# Minibinder variants against an MPN domain-containing protein

The target was an MPN domain-containing protein from Rhodospirillaceae.

Target sequence: MSALSKSSLAITLTATQRNLILAEAEAAYPDECCGLLVGRGGETRNVTVSRVVPAANVAPDDPGHSVRDRFEVDPQARFDLERELRAGPDAVIGHYHSHPDHPAEPSARDLAKAFEPSLIWLITGVMSGRAENLRAFRLADGGGGFDEVVLEIADHAIPVQSPDA

Starting binder sequence: MSLSGLSFERLKRILLRLADEILDLLARRGTPYPPSEVERYYDAGMAAVDDIEDGADDDDEEDAREDLMIAIRLMQLYREMIRRRRR

This is the structural model for those sequences.
């Protein structure tokens, strides 16, 4: 184990989960997509995603004021998921969104709205309709910025049904 | 005390006090508007209050009560973030 893995927060997805997020981001282009991440380990340095849950982006579309490149997960989707998960070991551990024609990194607007320090943010940039990378972030202590989180892609053990390579 | 042990009337009071406290904290910082997600969490909580007060059946009332508690939890997290931001 490297010294970085011992001290760093990491989030793990399967290749299938990552590709689902990227495909959704490309399909929504030029609009932003978003969704929720369900998993385990939110209190530890090793978070594992068990489900990617696409959600409606309900950010306000107010002419003259709403061109802010924002996302807003439909709160009903969050509430439905919280109810579903209350009896089991999984929790909402993060969310994801896309940045049409902008880099895969948090914007100033992402920082201004961030308030849940335990959630991991997955962000992909969709450059000219193509989403090629996915990066992970978490609100820094004190809330003044984001720290990048190590993103790991698990081997095809679960829940991959077909080989890629 | 967990929210699940509180009466509906106590949960309603908590939501309303929490909204007032958040607005007061924002006003003291010169930022009178919460993020739209926080407004939607408050709105979802009040919709749950309305459902319970309008006589939802037992299953619908349990779901509304859960929504109310979720809204309270998320707004509490937001309040703590405002409090921790010194600027």
């Amino acid at each position: 184990m490297s010294a970085l893995s011992k001290s760093s927060l990491a989030i793990t997805l399967t290749a299938t989960q990552r590709n689902l997020i990227l495909a959704e981001a490309e399909a929504a282009y030029p609009d932003e997509c978003c969704g929720l991440l369900v998993g385990r380990g939110g209190e530890t340095r090793n978070v594992t995603v068990s489900r990617v849950v696409p959600a409606a982006n309900v950010a306000p579309d107010d002419p003259g004021h709403s061109v802010r490149d924002r996302f807003e997960v439909d709160p009903q989707a969050r509430f439905d998921l919280e109810r579903e998960l209350r009896a089991g070991p999984d929790a909402v551990i993060g969310h994801y969104h896309s940045h049409p024609d902008h880099p895969a990194e948090p914007s100033a607007r992402d920082l201004a709205k961030a308030f849940e320090p335990s959630l991991i943010w997955l962000i992909t940039g969709v450059m000219s309709g193509r989403a090629e990378n996915l990066r992970a972030f978490r609100l820094a202590d004190g809330g003044g910025g984001f720290d990048e989180v190590v993103l790991e892609i698990a081997d095809h053990a679960i829940p991959v049904q077909s080989p890629d390579a | 005390m967990s929210l699940s042990g509180l009466s509906f009337e106590r949960l309603k009071r908590i939501l309303l006090r929490l909204a007032d406290e958040i607005l007061d904290l924002l006003a003291r910082r010169g930022t009178p508007y919460p993020p739209s997600e926080v407004e939607r969490y408050y709105d979802a909580g009040m919709a749950a209050v309305d459902d319970i007060e309008d006589g939802a059946d037992d299953d619908d009332e349990e779901d509304a009560r859960e929504d109310l508690m979720i809204a309270i939890r998320l707004m509490q997290l937001y309040r703590e973030m405002i409090r921790r931001r010194r600027r």

All structures and binding outcomes described here were computed, not measured.

## 1. R40T

R40T, in helix 2, gave much higher predicted affinity than the starting design. Binder Arg40 had touched target Pro75, hydrogen-bonded to the Val58 backbone and formed a salt bridge with Glu72. The shorter threonine lay against target Pro75 and Gln76, and the binder resettled, pairing its Asp63 with target Arg86. A compact side chain may have allowed a fit worth more than arginine's polar contacts. This variant became the reference.

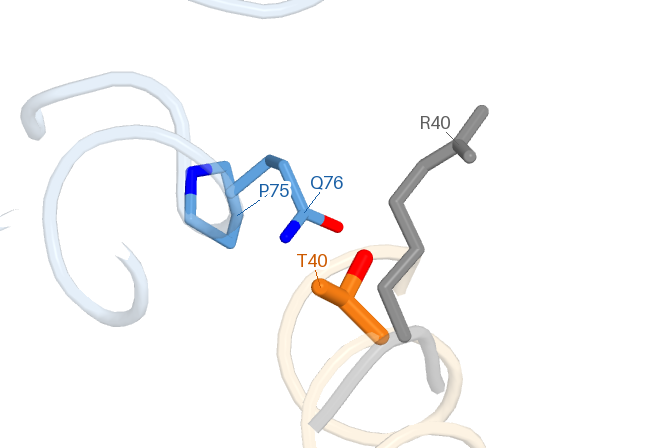
R40T with target Pro75 and Gln76, the old binder overlaid on the new pose (old side chain gray, new one orange, target residues blue). Throughout, dashed lines are the polar contacts of just the one model drawn; the description keeps to bonds found in a majority of the models.

## 2. P35I

Predicted affinity was essentially unchanged by P35I, in the loop before helix 2. The proline had only grazed target Arg68, and isoleucine found no lasting partner, so its hydrophobic surface apparently went unused. The edit was not kept.

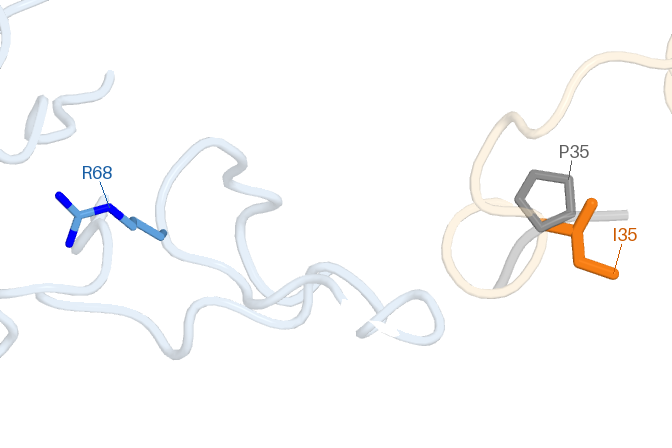
P35I near target Arg68.

## 3. D67L

With D67L, in helix 3, predicted affinity decreased sharply. Binder Asp67 had rested against target Phe79 and formed a salt bridge with Arg83. The variant could not be placed reliably on the target, leaving its contacts unknown. Leucine cannot pair with arginine's charge, which suggests that the bridge helped to position the binder. Asp67 stayed.

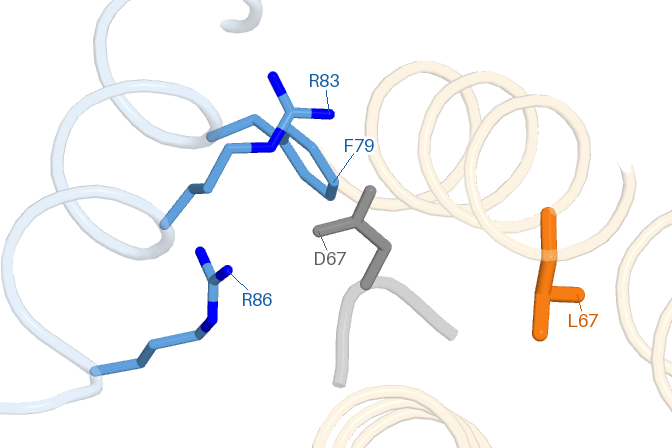
D67L overlaid on the earlier design's pose, with target Phe79, Arg83 and Arg86.

## 4. E37W

The helix 2 edit E37W lowered predicted affinity. Binder Glu37 had touched target Pro75, and tryptophan kept that contact while also reaching Glu72 and Phe115. These added contacts do not explain the decrease, though the bulky ring may have been awkward to accommodate. The reference kept glutamate.

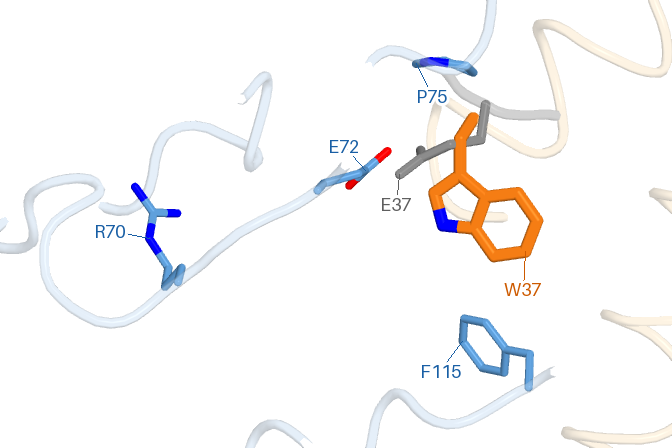
E37W among target Arg70, Glu72, Pro75 and Phe115.

## 5. L74W

Predicted affinity was lower with L74W, in helix 3. In the reference, binder Leu74 sat against target Arg78 and Phe79. Tryptophan met target Phe115 instead, and the binder moved: its Tyr41 left target Pro75 and hydrogen-bonded to Glu82, while its Asp67 gained a salt bridge to target Arg86. The new polar contacts apparently did not make up for leucine's fit, and the edit was dropped.

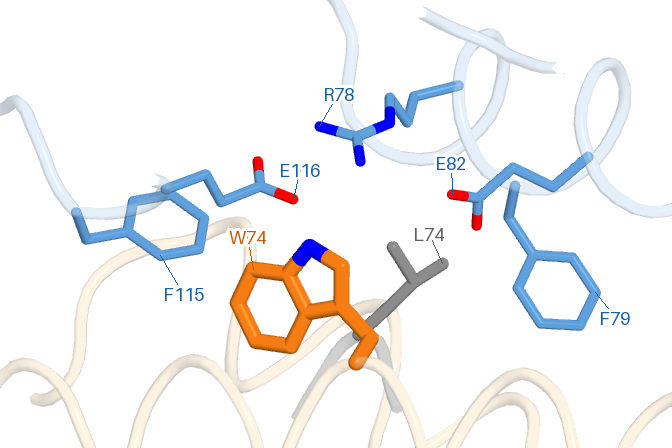
L74W with target Arg78, Phe79, Glu82, Phe115 and Glu116.

## 6. A44R+L74I

A44R+L74I, spanning helices 2 and 3, caused a large decrease in predicted affinity. Binder Arg44 kept alanine's contact with target Phe79 and added a hydrogen bond to Gln76. Binder Ile74 traded target Arg78 and Phe79 for Phe115. In the altered pose, binder Asp63 and Glu66 both lost target Arg86, although binder Glu37 paired with target Lys113. The loss could not be assigned to either edit, and neither was kept.

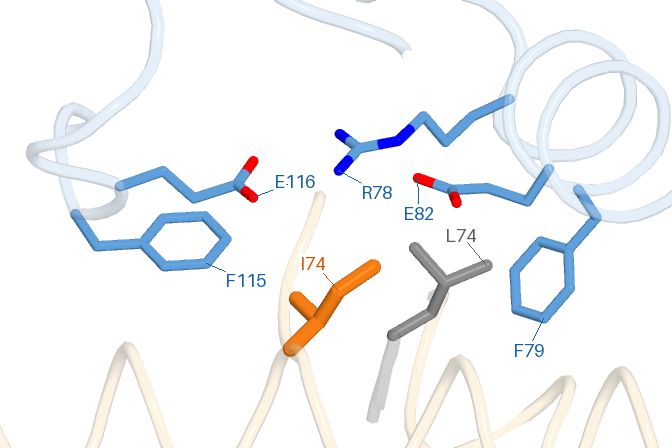
L74I with target Arg78, Phe79, Glu82, Phe115 and Glu116.

## 7. L74V

L74V made predicted affinity much lower. Valine also exchanged target Arg78 and Phe79 for Phe115, and as the binder repositioned, its Tyr41 lost target Pro75 and its Ile70 lost target Arg83. Larger and smaller hydrophobic residues had now both fared worse, suggesting that leucine's particular shape mattered. Leu74 was retained.

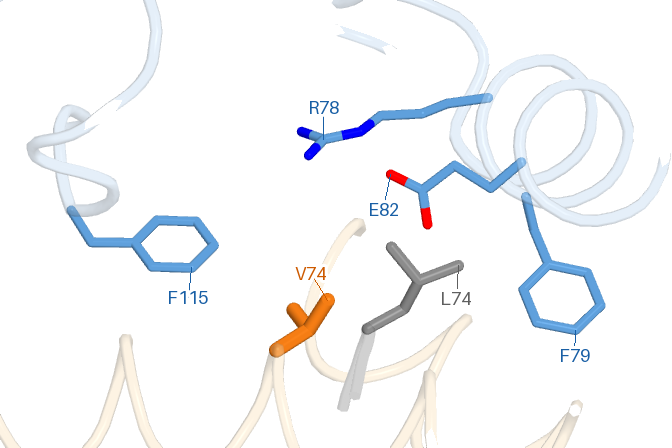
L74V with target Arg78, Phe79, Glu82 and Phe115.

## 8. D54A+L77P

With D54A+L77P, predicted affinity increased greatly. Binder position 54, in helix 2, had no persistent target contact before or after. In helix 3, Pro77 touched target Glu116, as leucine had. The new contacts arose elsewhere as the pose adjusted: binder Tyr41, Tyr78 and Met81 reached target Arg78, Glu116 and Pro117, respectively.

Proline often bends a helix and may have reseated the end of helix 3, while alanine may have stabilized helix 2. Neither edit was tested alone, and both were carried into the new reference.

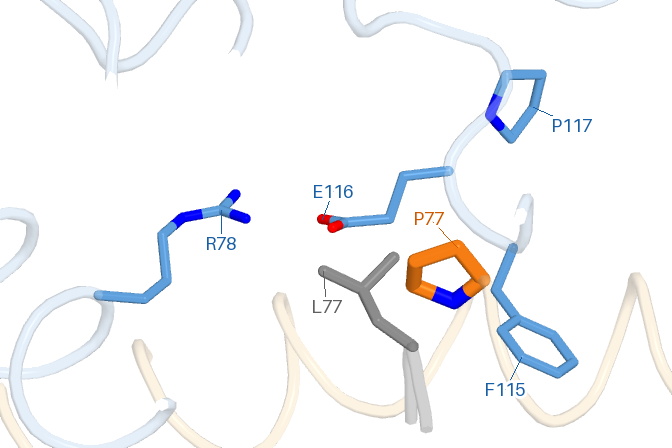
L77P with target Arg78, Phe115, Glu116 and Pro117.

## 9. I70D+A71L

I70D+A71L, both in helix 3, left predicted affinity about the same. Binder Ile70 had contacted target Phe79, Glu82 and Arg83, whereas aspartate formed a salt bridge with Arg86. Binder Leu71 pressed against target Phe79, which alanine had only skimmed. Elsewhere, binder Tyr33 gained target Arg109, Ala112 and Lys113, while binder Tyr41 lost target Arg78. Gains and losses may have cancelled, and the reference stood.

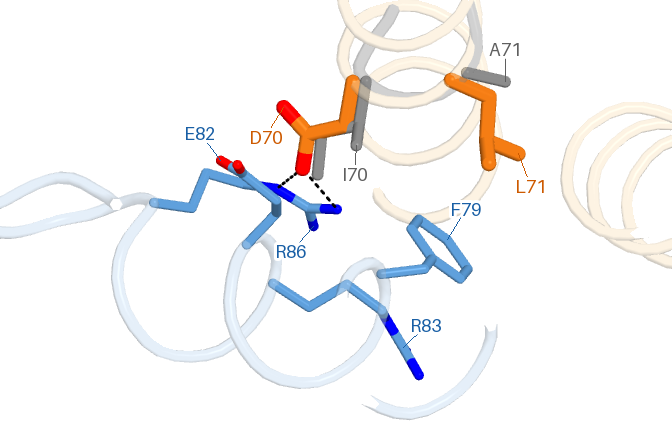
I70D+A71L with target Phe79, Glu82, Arg83 and Arg86.

## 10. P35L+D63E

Predicted affinity held steady with P35L+D63E. Leucine in the binder's loop reached target Phe115, where proline had lacked a regular partner. In helix 3, binder Glu63 kept only a glancing contact with target Arg86 in place of aspartate's salt bridge. Further contacts, including binder Tyr33 with target Arg109, brought no net benefit. Neither edit was adopted.

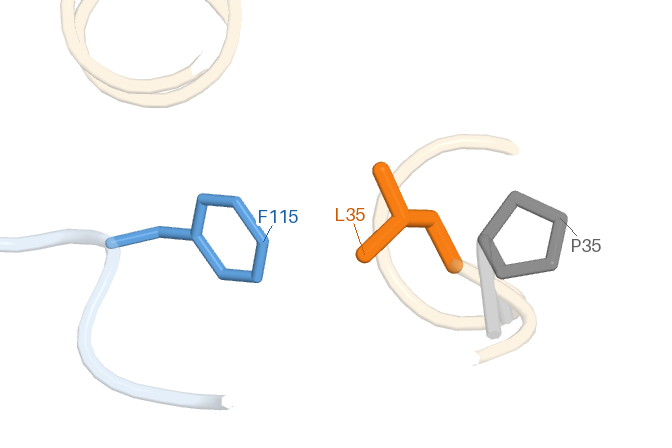
P35L beside target Phe115.

## 11. Y78M

Y78M, in helix 3, decreased predicted affinity. Binder Tyr78 had spanned target Phe115 and Glu116, but methionine reached only Phe115. Binder Leu74 also lost target Phe79, and binder Pro77 lost target Glu116. A broad, rigid ring probably supported this stretch of the interface better than a flexible chain. Tyrosine stayed.

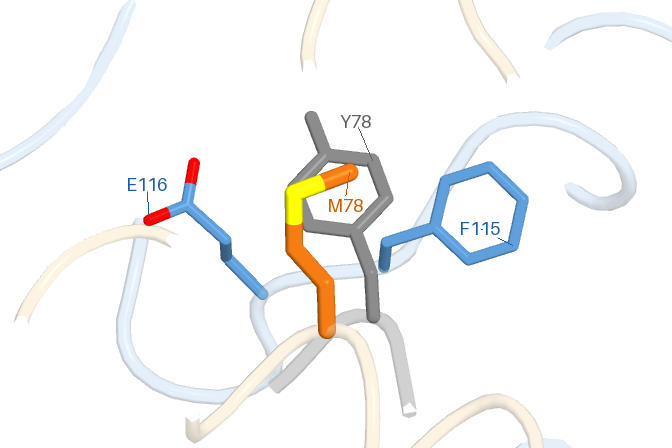
Y78M with target Phe115 and Glu116.

## 12. A44N

A44N, in helix 2, made no appreciable difference to predicted affinity. Asparagine preserved the contact with target Phe79 and added a hydrogen bond to Gln76. Such a bond replaces bonds to water, which may be why it earned little. The reference kept alanine.

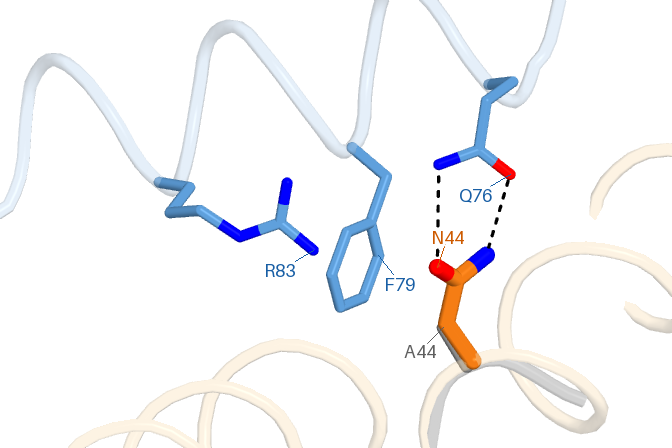
A44N with target Gln76, Phe79 and Arg83.

## 13. D63E

On its own, D63E gave predicted affinity similar to the reference. The longer side chain kept its charge but again only brushed target Arg86. The salt bridge from binder Asp63 therefore seemed dispensable in this design. The edit was not carried forward.

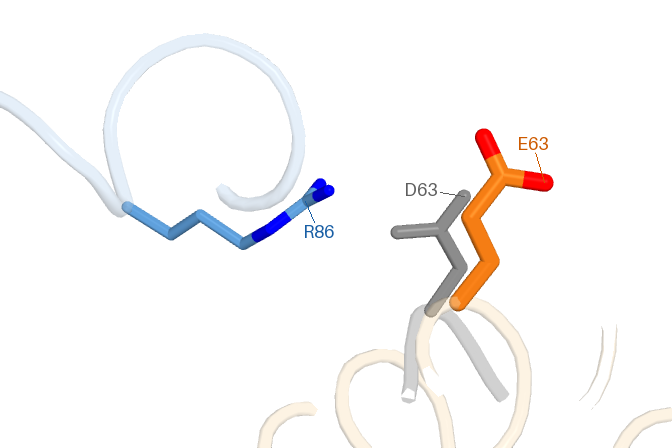
D63E beside target Arg86.

## 14. D63E+R65K

Predicted affinity stayed level with D63E+R65K, both in helix 3. Binder Glu63 again failed to bridge to target Arg86, and neither positively charged residue at binder position 65 engaged the target consistently. Binder Leu74 picked up target Arg78 without evident benefit. The pair was set aside.

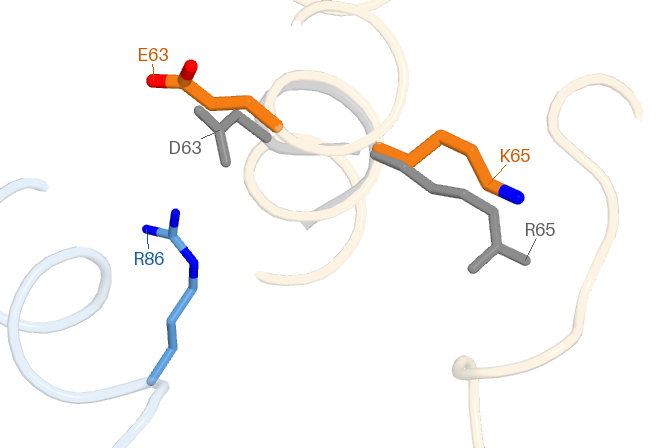
D63E+R65K with target Arg86.

## 15. E37D+Y78F

E37D+Y78F, in helices 2 and 3, had no clear effect on predicted affinity. Like glutamate, binder Asp37 touched target Pro75 and held a negative charge near that of target Glu72. Binder Phe78 retained both target Phe115 and Glu116. Taken with Y78M, this suggested that the ring mattered more than tyrosine's hydroxyl, although Y78F was not tested alone. The reference was unchanged.

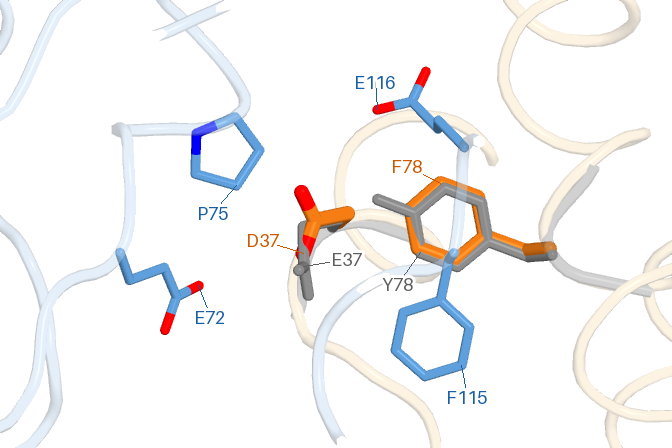
E37D+Y78F with target Glu72, Pro75, Phe115 and Glu116.

## 16. R79K

After R79K, in helix 3, predicted affinity remained about where it was. The edit conserved the positive charge, and neither side chain stayed in contact with the target, so the interface presumably saw little difference. Binder Arg79 was kept.

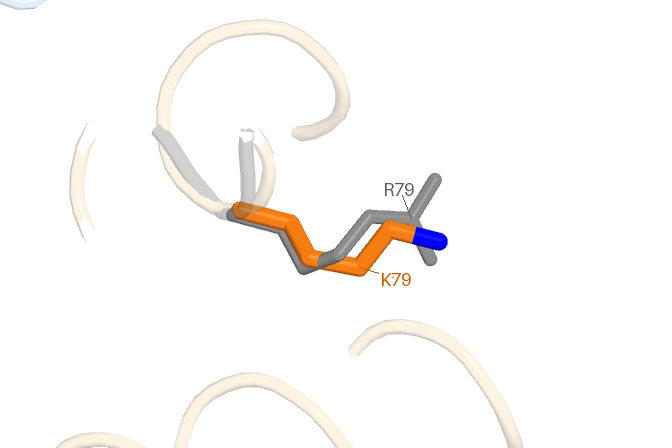
R79K, with no target residue near enough to be drawn.

## 17. E66M+P77Y

Predicted affinity was far lower with E66M+P77Y, both in helix 3. Binder Met66 still touched target Arg86 but lacked glutamate's complementary charge. Binder Tyr77 contacted target Phe115 and Glu116, while binder Tyr78 lost both and binder Tyr41 lost target Arg78. The new ring may have displaced its neighbor, or removing proline may have reshaped the helix, but the lost charge could also have contributed. Both edits were dropped.

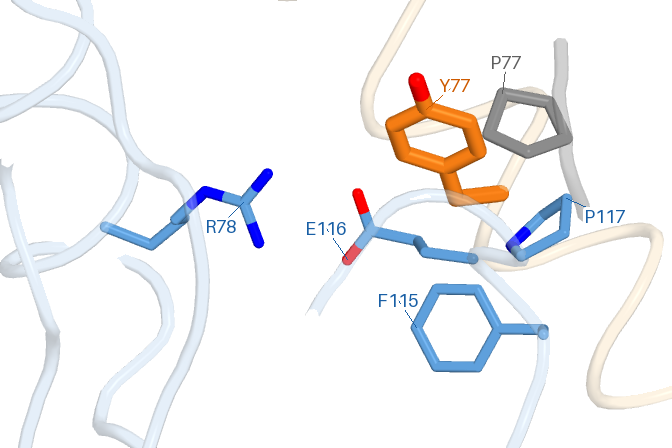
P77Y with target Arg78, Phe115, Glu116 and Pro117.

## Final design

The best design was variant 8, carrying R40T+D54A+L77P. Its predicted affinity was much higher than that of the starting binder, and its interface was modelled with confidence.

Final sequence: MSLSGLSFERLKRILLRLADEILDLLARRGTPYPPSEVETYYDAGMAAVDDIEAGADDDDEEDAREDLMIAIRLMQPYREMIRRRRR

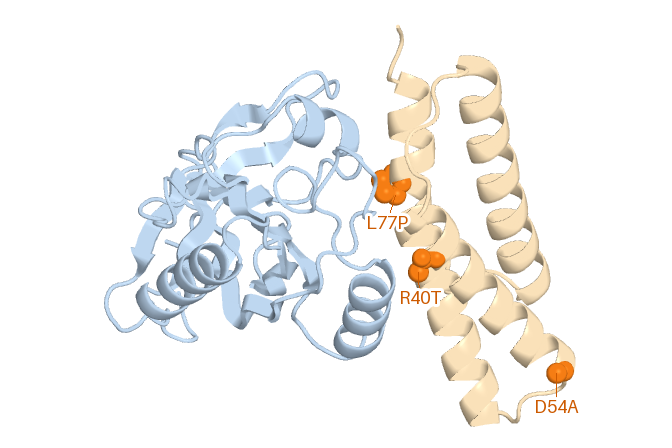
The whole final complex, with the target pale blue, the binder pale orange and side chains that differ from the start as orange spheres.

## What this target wants from a binder

The predictions favor two helices covering target Pro75, Phe79 and Phe115, with polar contacts alongside. On binder helix 2, they favor compact threonine over arginine at position 40, next to Tyr41, with both against target Pro75. On helix 3, they favor an acidic Asp67 facing target Arg83, leucine at position 74 against target Phe79, and an aromatic ring at position 78 across target Phe115 and Glu116. Binder Ala54 and Pro77 are supported only as a pair.

In the final model, binder Met81 and Ile82 also covered target Phe115, binder Ser36 hydrogen-bonded to target Glu72, and binder Arg85 reached the target's backbone, but none of these was varied.

The predictions argue against leucine at binder position 67, tryptophan at 37, tryptophan or valine at 74, methionine at 78, and the pairs A44R+L74I and E66M+P77Y. Extra contacts did not reliably increase predicted affinity. Both large gains came with a change of pose, as did several losses, so an edit is best judged by its predicted effect on the whole interface.